The target was the HTH-type transcriptional regulator AppY from Vibrionaceae.

Target sequence: MSAIIQCIHYTGQKSQQLRNVPFIYPSLVWVQTGVKKLQWQNDWINIDAKNWLLTAGHSQQTFINQPSHTVFSSLQLCFFTKPTAALINRSRHHAEKHITPDYSFDQDGEYLFMNLINMPKSLPRNVQECMVNALFEYLANVGRLHLLFSYQDLSWRDKLVELFRQQPGEHHSIESACQHFGLSKSTLIRRLREESTQFREVLAELRMGYALTLLQQQHYTQLDLAQLCGYQSETRFAQRFKKQFGLSLKEYQNTMSVSKGTKMA

Starting minibinder sequence: MLTEEEKKKLKEAKKLLKEAKKEYPGKKFNFKEFKKSLDKNSTTEDILDILINELYELDYKGEMAAGDYDDSELDNFLS

In silico complex, binder last:
Amino acid sequence: MSAIIQCIHYTGQKSQQLRNVPFIYPSLVWVQTGVKKLQWQNDWINIDAKNWLLTAGHSQQTFINQPSHTVFSSLQLCFFTKPTAALINRSRHHAEKHITPDYSFDQDGEYLFMNLINMPKSLPRNVQECMVNALFEYLANVGRLHLLFSYQDLSWRDKLVELFRQQPGEHHSIESACQHFGLSKSTLIRRLREESTQFREVLAELRMGYALTLLQQQHYTQLDLAQLCGYQSETRFAQRFKKQFGLSLKEYQNTMSVSKGTKMA
Amino acid sequence: MLTEEEKKKLKEAKKLLKEAKKEYPGKKFNFKEFKKSLDKNSTTEDILDILINELYELDYKGEMAAGDYDDSELDNFLS
Repeated sequence: MSAIIQCIHYTGQKSQQLRNVPFIYPSLVWVQTGVKKLQWQNDWINIDAKNWLLTAGHSQQTFINQPSHTVFSSLQLCFFTKPTAALINRSRHHAEKHITPDYSFDQDGEYLFMNLINMPKSLPRNVQECMVNALFEYLANVGRLHLLFSYQDLSWRDKLVELFRQQPGEHHSIESACQHFGLSKSTLIRRLREESTQFREVLAELRMGYALTLLQQQHYTQLDLAQLCGYQSETRFAQRFKKQFGLSLKEYQNTMSVSKGTKMA
Repeated sequence: MLTEEEKKKLKEAKKLLKEAKKEYPGKKFNFKEFKKSLDKNSTTEDILDILINELYELDYKGEMAAGDYDDSELDNFLS
């Protein structure tokens, strides 16, 4: 029984400047306290408590999380289910030609978001889907739903991410990916090369996003975090983390808290 | 004749194999089995990319081995 949504809570006590943060799932980001300064088209957009950031799956974002006085706090509502093509098309027909990736929501939007966060996981799947679709209808009516869902143009990089996203820390081989897609190794490798990437690079990017998520939800030793993310080498894990995000794991943890080894369930 | 990109990838593959020899002596990378996994239309660049990914996969699993590897072995394999 797989979840159809997930809400991730992000916190910080100091300014967090991160680059190339992968957003694997279509998401709404709602800043509760502080400001997220998003880099967008050579400019900066402020995301605060009065607007959502809408992010497509298979995207990367560069941003600064700026605390207000003592804390930065945000909610990321991730969608694991997809609206119908008809609803996405309605959203395009409502949209203005040039829109930003944010949306200033009203009381109805807030109500629908909060209802999904509080949705009992025990509800039958079809009922959960109806509740999620209510938010999708809202977003379609305001011409924003299609910013979240761009399913027909997946690159091979994104197809690999889709294949691995449920178990990012598990072993994943080129051979198993090739068997899944019905491709030879050389064909898959050439497709990825045409996209200026490699199999191991795609997997590493996915695993770094997973690491960031784990760090928000509880504390891990660096060794345990590396192992959960599929790395046997703590050193290779730490080097990739800094390459991906622009700061070390230690620097990132220092923005959150001084507590280490504390489990926060 | 190798392109500049192929030379770069060849250097990386040789580095990985020599590191494996240093850490896991006594086992040998099986170039014959690796050749069986390639399709007949593989270019040199394809072969090097596949090899590099397989070597990193073996390293992730702690199974990387190169035994008595010598750089001429990879050079001969590609010729």

All structures and binding outcomes described here were computed, and none was measured experimentally.

With S42P in place, the binder was predicted to bind worse than the starting design. S42 lay in a binder loop and only grazed target S186, yet the mutant could not be placed reliably on the target. Proline restricts the backbone and may have distorted the approach to the binder's third helix. The starting design remained the incumbent, the best design so far.

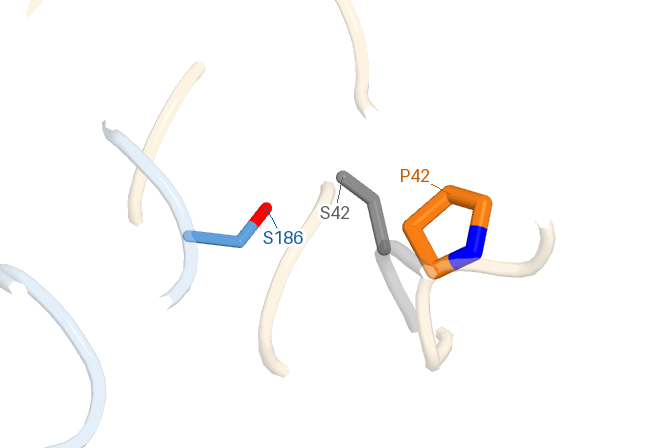
S42P near target S186, with the old side chain in gray, the new one in orange and target residues in blue. Here and below, any dashes link polar atoms that lie close in one sampled model; the discussion ignores those that don't recur across predictions.

The N53D variant was predicted to bind better and became the incumbent. In the binder's third helix, N53 had packed against target I174 and F199 and hydrogen-bonded to the R200 backbone. Aspartate gave up I174 but kept the rest and added a salt bridge to R200. Binder D49 and I52 also engaged that arginine, while E12 let go. The gain probably came from adding a complementary charge with almost no change in shape.

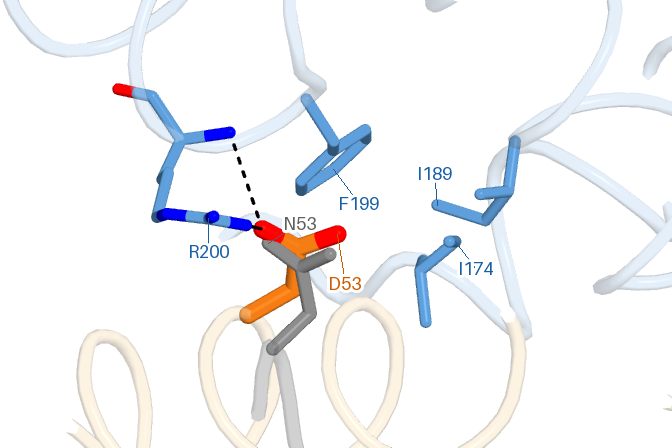
N53D with target I174, I189, F199 and R200.

With E45F, Y60M and A65G, the binder was modelled to grip the target less well, and the incumbent stood. In the third helix, F45 still lay against target R193 but could not form the glutamate's salt bridge. M60 packed against target Y231 and R236 and made a backbone-to-backbone hydrogen bond with Q232, which Y60 had only brushed. Loop position 65 had no lasting contact in either form. The lost charge pair may have outweighed the new packing, although the effects were not separated.

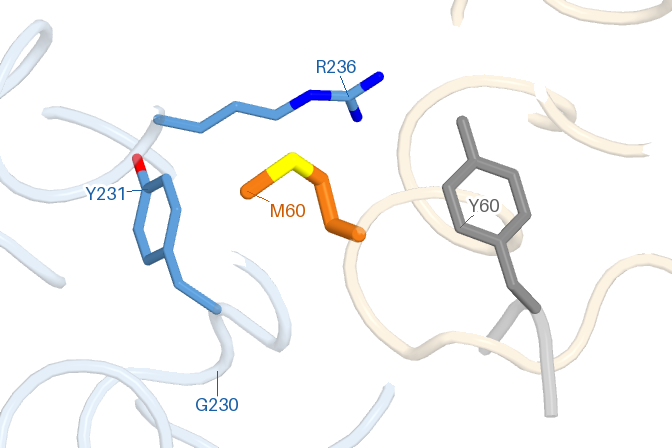
Y60M with target G230, Y231 and R236, the old binder overlaid on the new pose.

With A20Y, E45F and Y60M in place, predicted binding was far worse, and the design was dropped. F45 again lacked the salt bridge to target R193, while M60 rested against target R207 and Y231. Position 20, in the first helix, made no sustained target contact before or after. The contacts did not explain the steeper decline, though a bulky tyrosine might have crowded the binder's own fold.

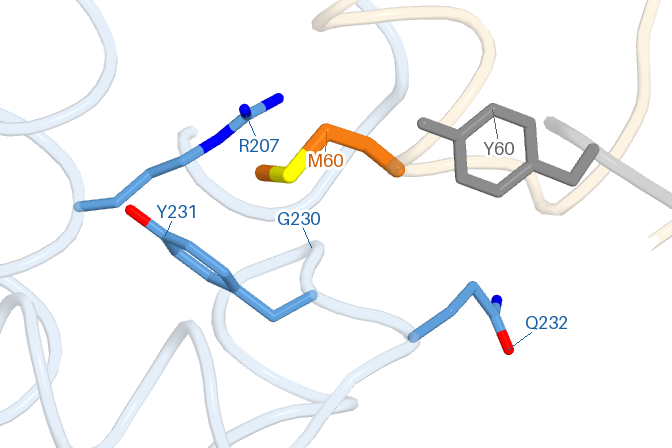
Y60M with target R207, G230, Y231 and Q232, the old binder overlaid on the new pose.

The variant combining S37E, D39K and I52Q was predicted to bind far worse and was discarded. It had no dependable pose. In the incumbent, S37 of the second helix hydrogen-bonded to target K185, loop residue D39 to target S184 and S186, and I52 lay against target R200. Lysine at 39 would replace a hydrogen-bond acceptor with a positive charge beside a basic surface, but any of the mutations could have contributed.

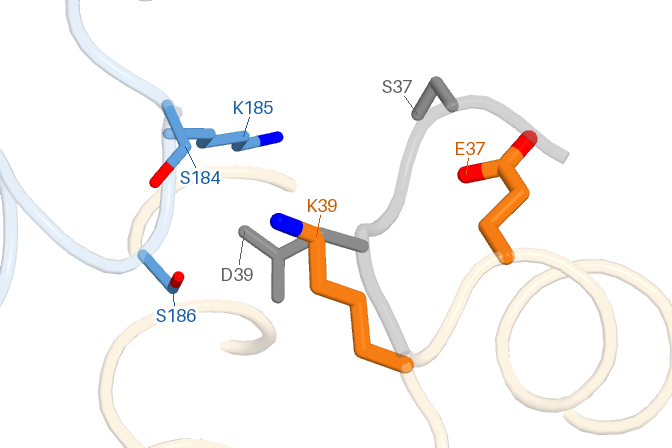
D39K and S37E with target S184, K185 and S186.

With L58T, the binder's modelled grip was far weaker, and the incumbent was kept. L58, in the third helix, had no persistent target contact, so lost contacts could not explain why the mutant lacked a reliable pose. Threonine is smaller, more polar and less favorable in helices, and may have undermined the binder's fold.

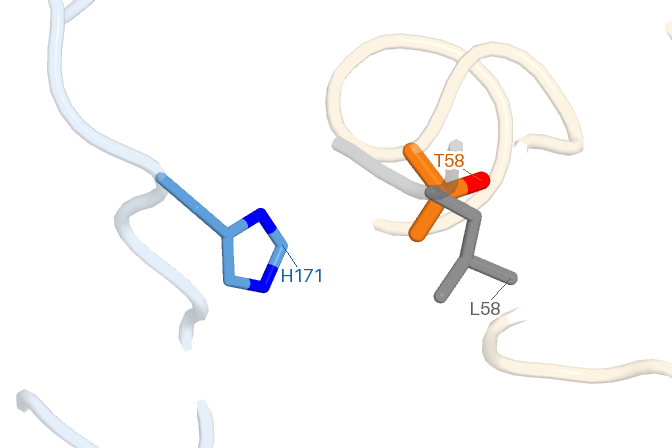
L58T near target H171.

With E45F alone in place, the binder was predicted to bind far worse and was not retained. E45 had both packed against target R193 and paired with its charge, and the mutant yielded no convincing pose. Phenylalanine had reached R193 in the earlier combinations, but those also lost ground, suggesting that an aromatic ring was a poor substitute for the carboxylate.

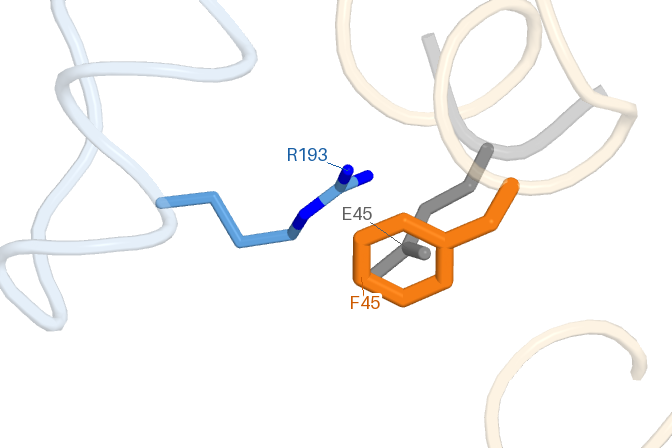
E45F with target R193.

The L16F variant was predicted to bind about as well as the incumbent, which stayed. Both side chains at this first-helix position only skimmed target R236. Salt bridges appeared from binder E12 to target R200 and from E23 to R236, but brought no clear benefit.

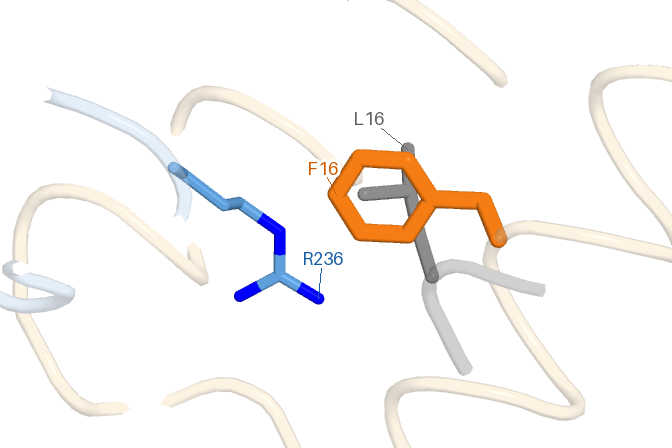
L16F near target R236.

With S42A, Y60M and A65G, the binder was modelled to grip the target better, and all three mutations were carried forward. M60 packed against target Y231, whereas Y60 had been only in glancing contact with Q232. A42 stayed at the fringe of target S186, and G65 made no lasting contact. Elsewhere, binder E54 settled against target I174 and E12 paired with R200, while D39 lost its hydrogen bond to S184. Flexible methionine may have fitted the aromatic surface better, now with E45 intact, but no design tested it alone.

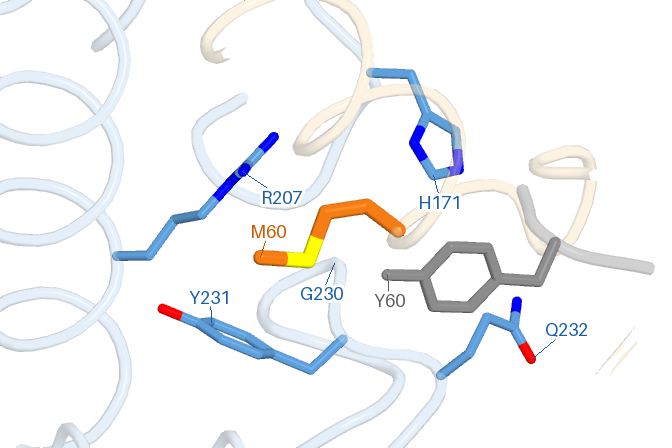
Y60M with target H171, R207, G230, Y231 and Q232, the old binder overlaid on the new pose.

With D53M in place, predicted binding was far worse, and aspartate was retained. Methionine packed against target I174 and F199 but lost both the salt bridge to R200 and the hydrogen bond to its backbone. Binder I52, E54 and E57 lost contacts as well. Since asparagine and aspartate had both made that hydrogen bond, the site appeared to need a short polar group more than added hydrophobic surface.

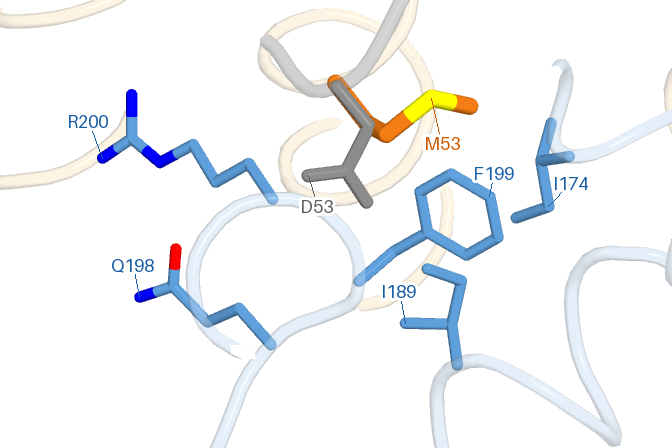
D53M with target I174, I189, Q198, F199 and R200.

The variant carrying E54Y, E57Y and D59P, all in the third helix, was predicted to bind far worse and was set aside. The original acids had formed salt bridges with target K185, R207 and R236, respectively. Y54 and P59 made no sustained contacts, and binder M60 left target Y231. Y57 packed against target R200 and L203 and hydrogen-bonded to the R200 backbone. Lost charge pairs and a proline within the helix were both plausible causes.

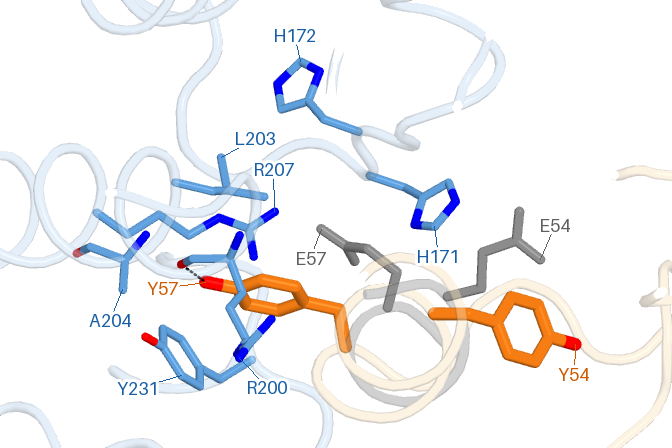
E57Y and E54Y with target H171, H172, R200, L203, A204, R207 and Y231.

With L10F, E54A and M60Y, the modelled grip was far weaker, leaving the incumbent unchanged. Alanine lost the packing of E54 against target I174 and its salt bridge to K185, and the restored tyrosine did not hold target Y231 as M60 had. Position 10, in the first helix, had no stable target contact either way. The result was consistent with useful roles for E54 and M60 without isolating either.

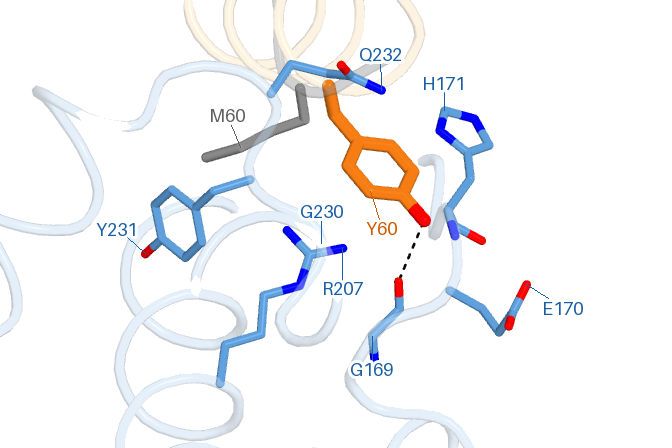
M60Y with target G169, E170, H171, R207, G230, Y231 and Q232.

With D39R in place, the binder was predicted to bind far worse, and the mutation was dropped. D39 had hydrogen-bonded to both the side chain and the backbone of target S186. Arginine kept only the packing against S184, and binder D46 also lost contact with S186. A long cationic side chain probably could not replace a compact acceptor here, especially next to target K185.

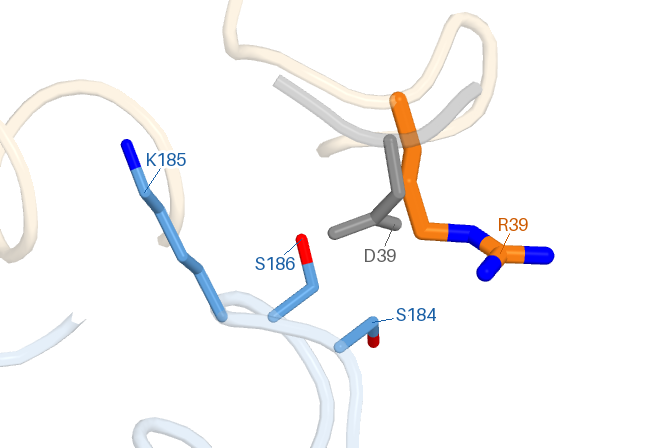
D39R with target S184, K185 and S186.

The E57T variant was predicted to bind worse and was not kept. E57 had packed against target L203 and formed a salt bridge with R207, whereas threonine touched only F199. This short, branched residue presumably offered too little packing to repay those losses, and it may also have weakened the helix.

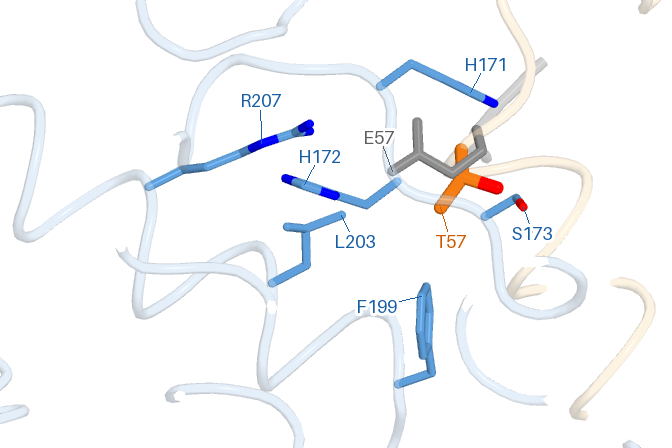
E57T with target H171, H172, S173, F199, L203 and R207.

With K9R, D39N and I50V, the binder was modelled to grip far less well, and the incumbent stood. No reliable pose emerged despite the conservative chemistry. Arginine preserved the positive charge that first-helix K9 had held near target R193, asparagine removed the charge facing target S186, and valine shortened a third-helix side chain that had packed against target K185 and I189. Their individual costs could not be resolved.

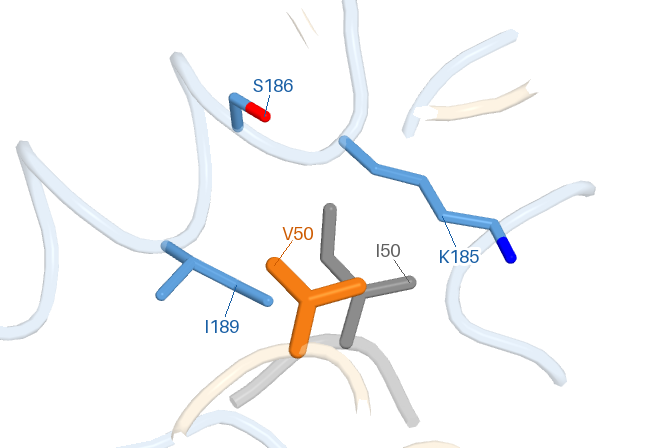
I50V with target K185, S186 and I189.

With E57L in place, predicted binding improved, and this design became the incumbent. Leucine exchanged the glutamate's contacts with target L203 and R207 for packing against I174 and F199. Binder D53 gained contact with I174 and D59 packed against R236, although E12 and E19 lost salt bridges. Unlike threonine, leucine reached I174 as well as F199 and is well suited to a helix, which may explain why giving up the charge paid off.

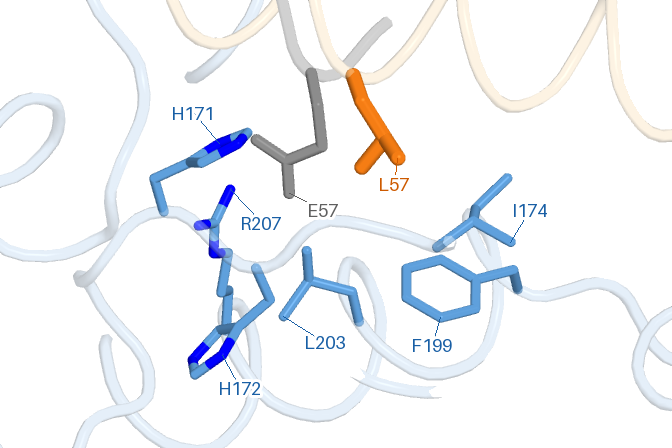
E57L with target H171, H172, I174, F199, L203 and R207.

The G62D variant was predicted to bind worse and was not adopted. Both residues at this loop position only brushed target Q232, and the salt bridge to target R236 passed from binder E23 to E19. These small changes did not explain the decline, though the loop may have needed glycine's backbone freedom.

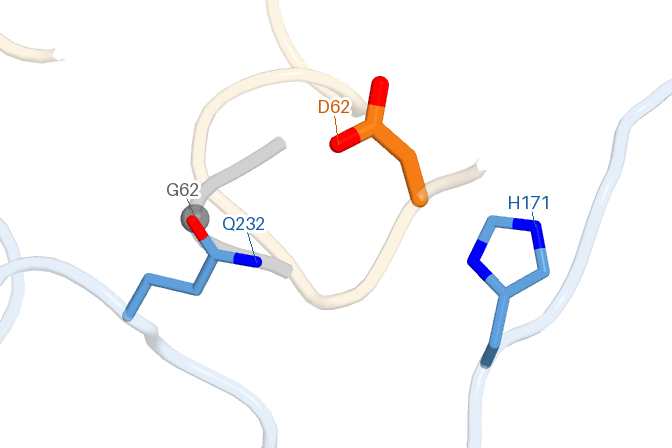
G62D with target H171 and Q232, the old binder overlaid on the new pose.

The best design overall carried S42A, N53D, E57L, Y60M and A65G. It had a confidently modelled interface and was predicted to bind far better than the starting design.

Final sequence: MLTEEEKKKLKEAKKLLKEAKKEYPGKKFNFKEFKKSLDKNATTEDILDILIDELYLLDMKGEMGAGDYDDSELDNFLS

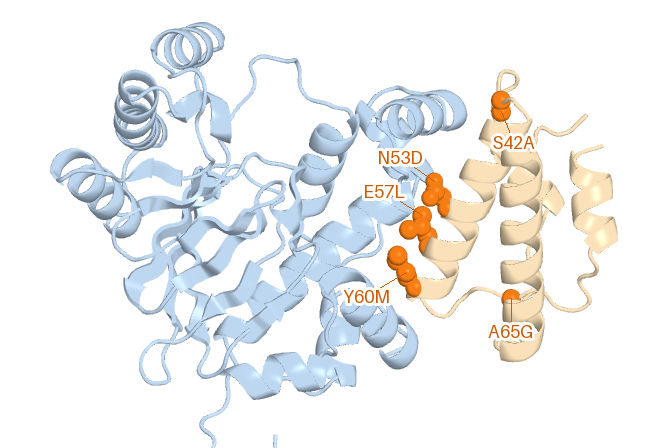
The final complex, with the target in pale blue, the binder in pale orange and side chains that differ from the start as orange spheres.

The predictions favored a binder whose third helix presented acids to the target's basic surface. Single mutations supported E45 at target R193 and D53 at target R200, where aspartate combined a salt bridge with a hydrogen bond to the backbone. They likewise supported loop residue D39 as a short acceptor for target S186. Binder D46, D49, E54 and D59 extended the charge pairing across target R190, R193, K185 and R236, but were not tested individually.

Hydrophobic side chains were favored at specific sites, most clearly leucine at binder position 57 against target I174 and F199. Methionine at 60 against target Y231, and I50 against K185 and I189, had less direct support. The predictions argued against a positive charge at 39, hydrophobic replacements at 45 or 53, and threonine at 57. They also disfavored proline at 42, threonine at 58 and aspartate at 62, positions that had little target contact but may have maintained the binder's shape.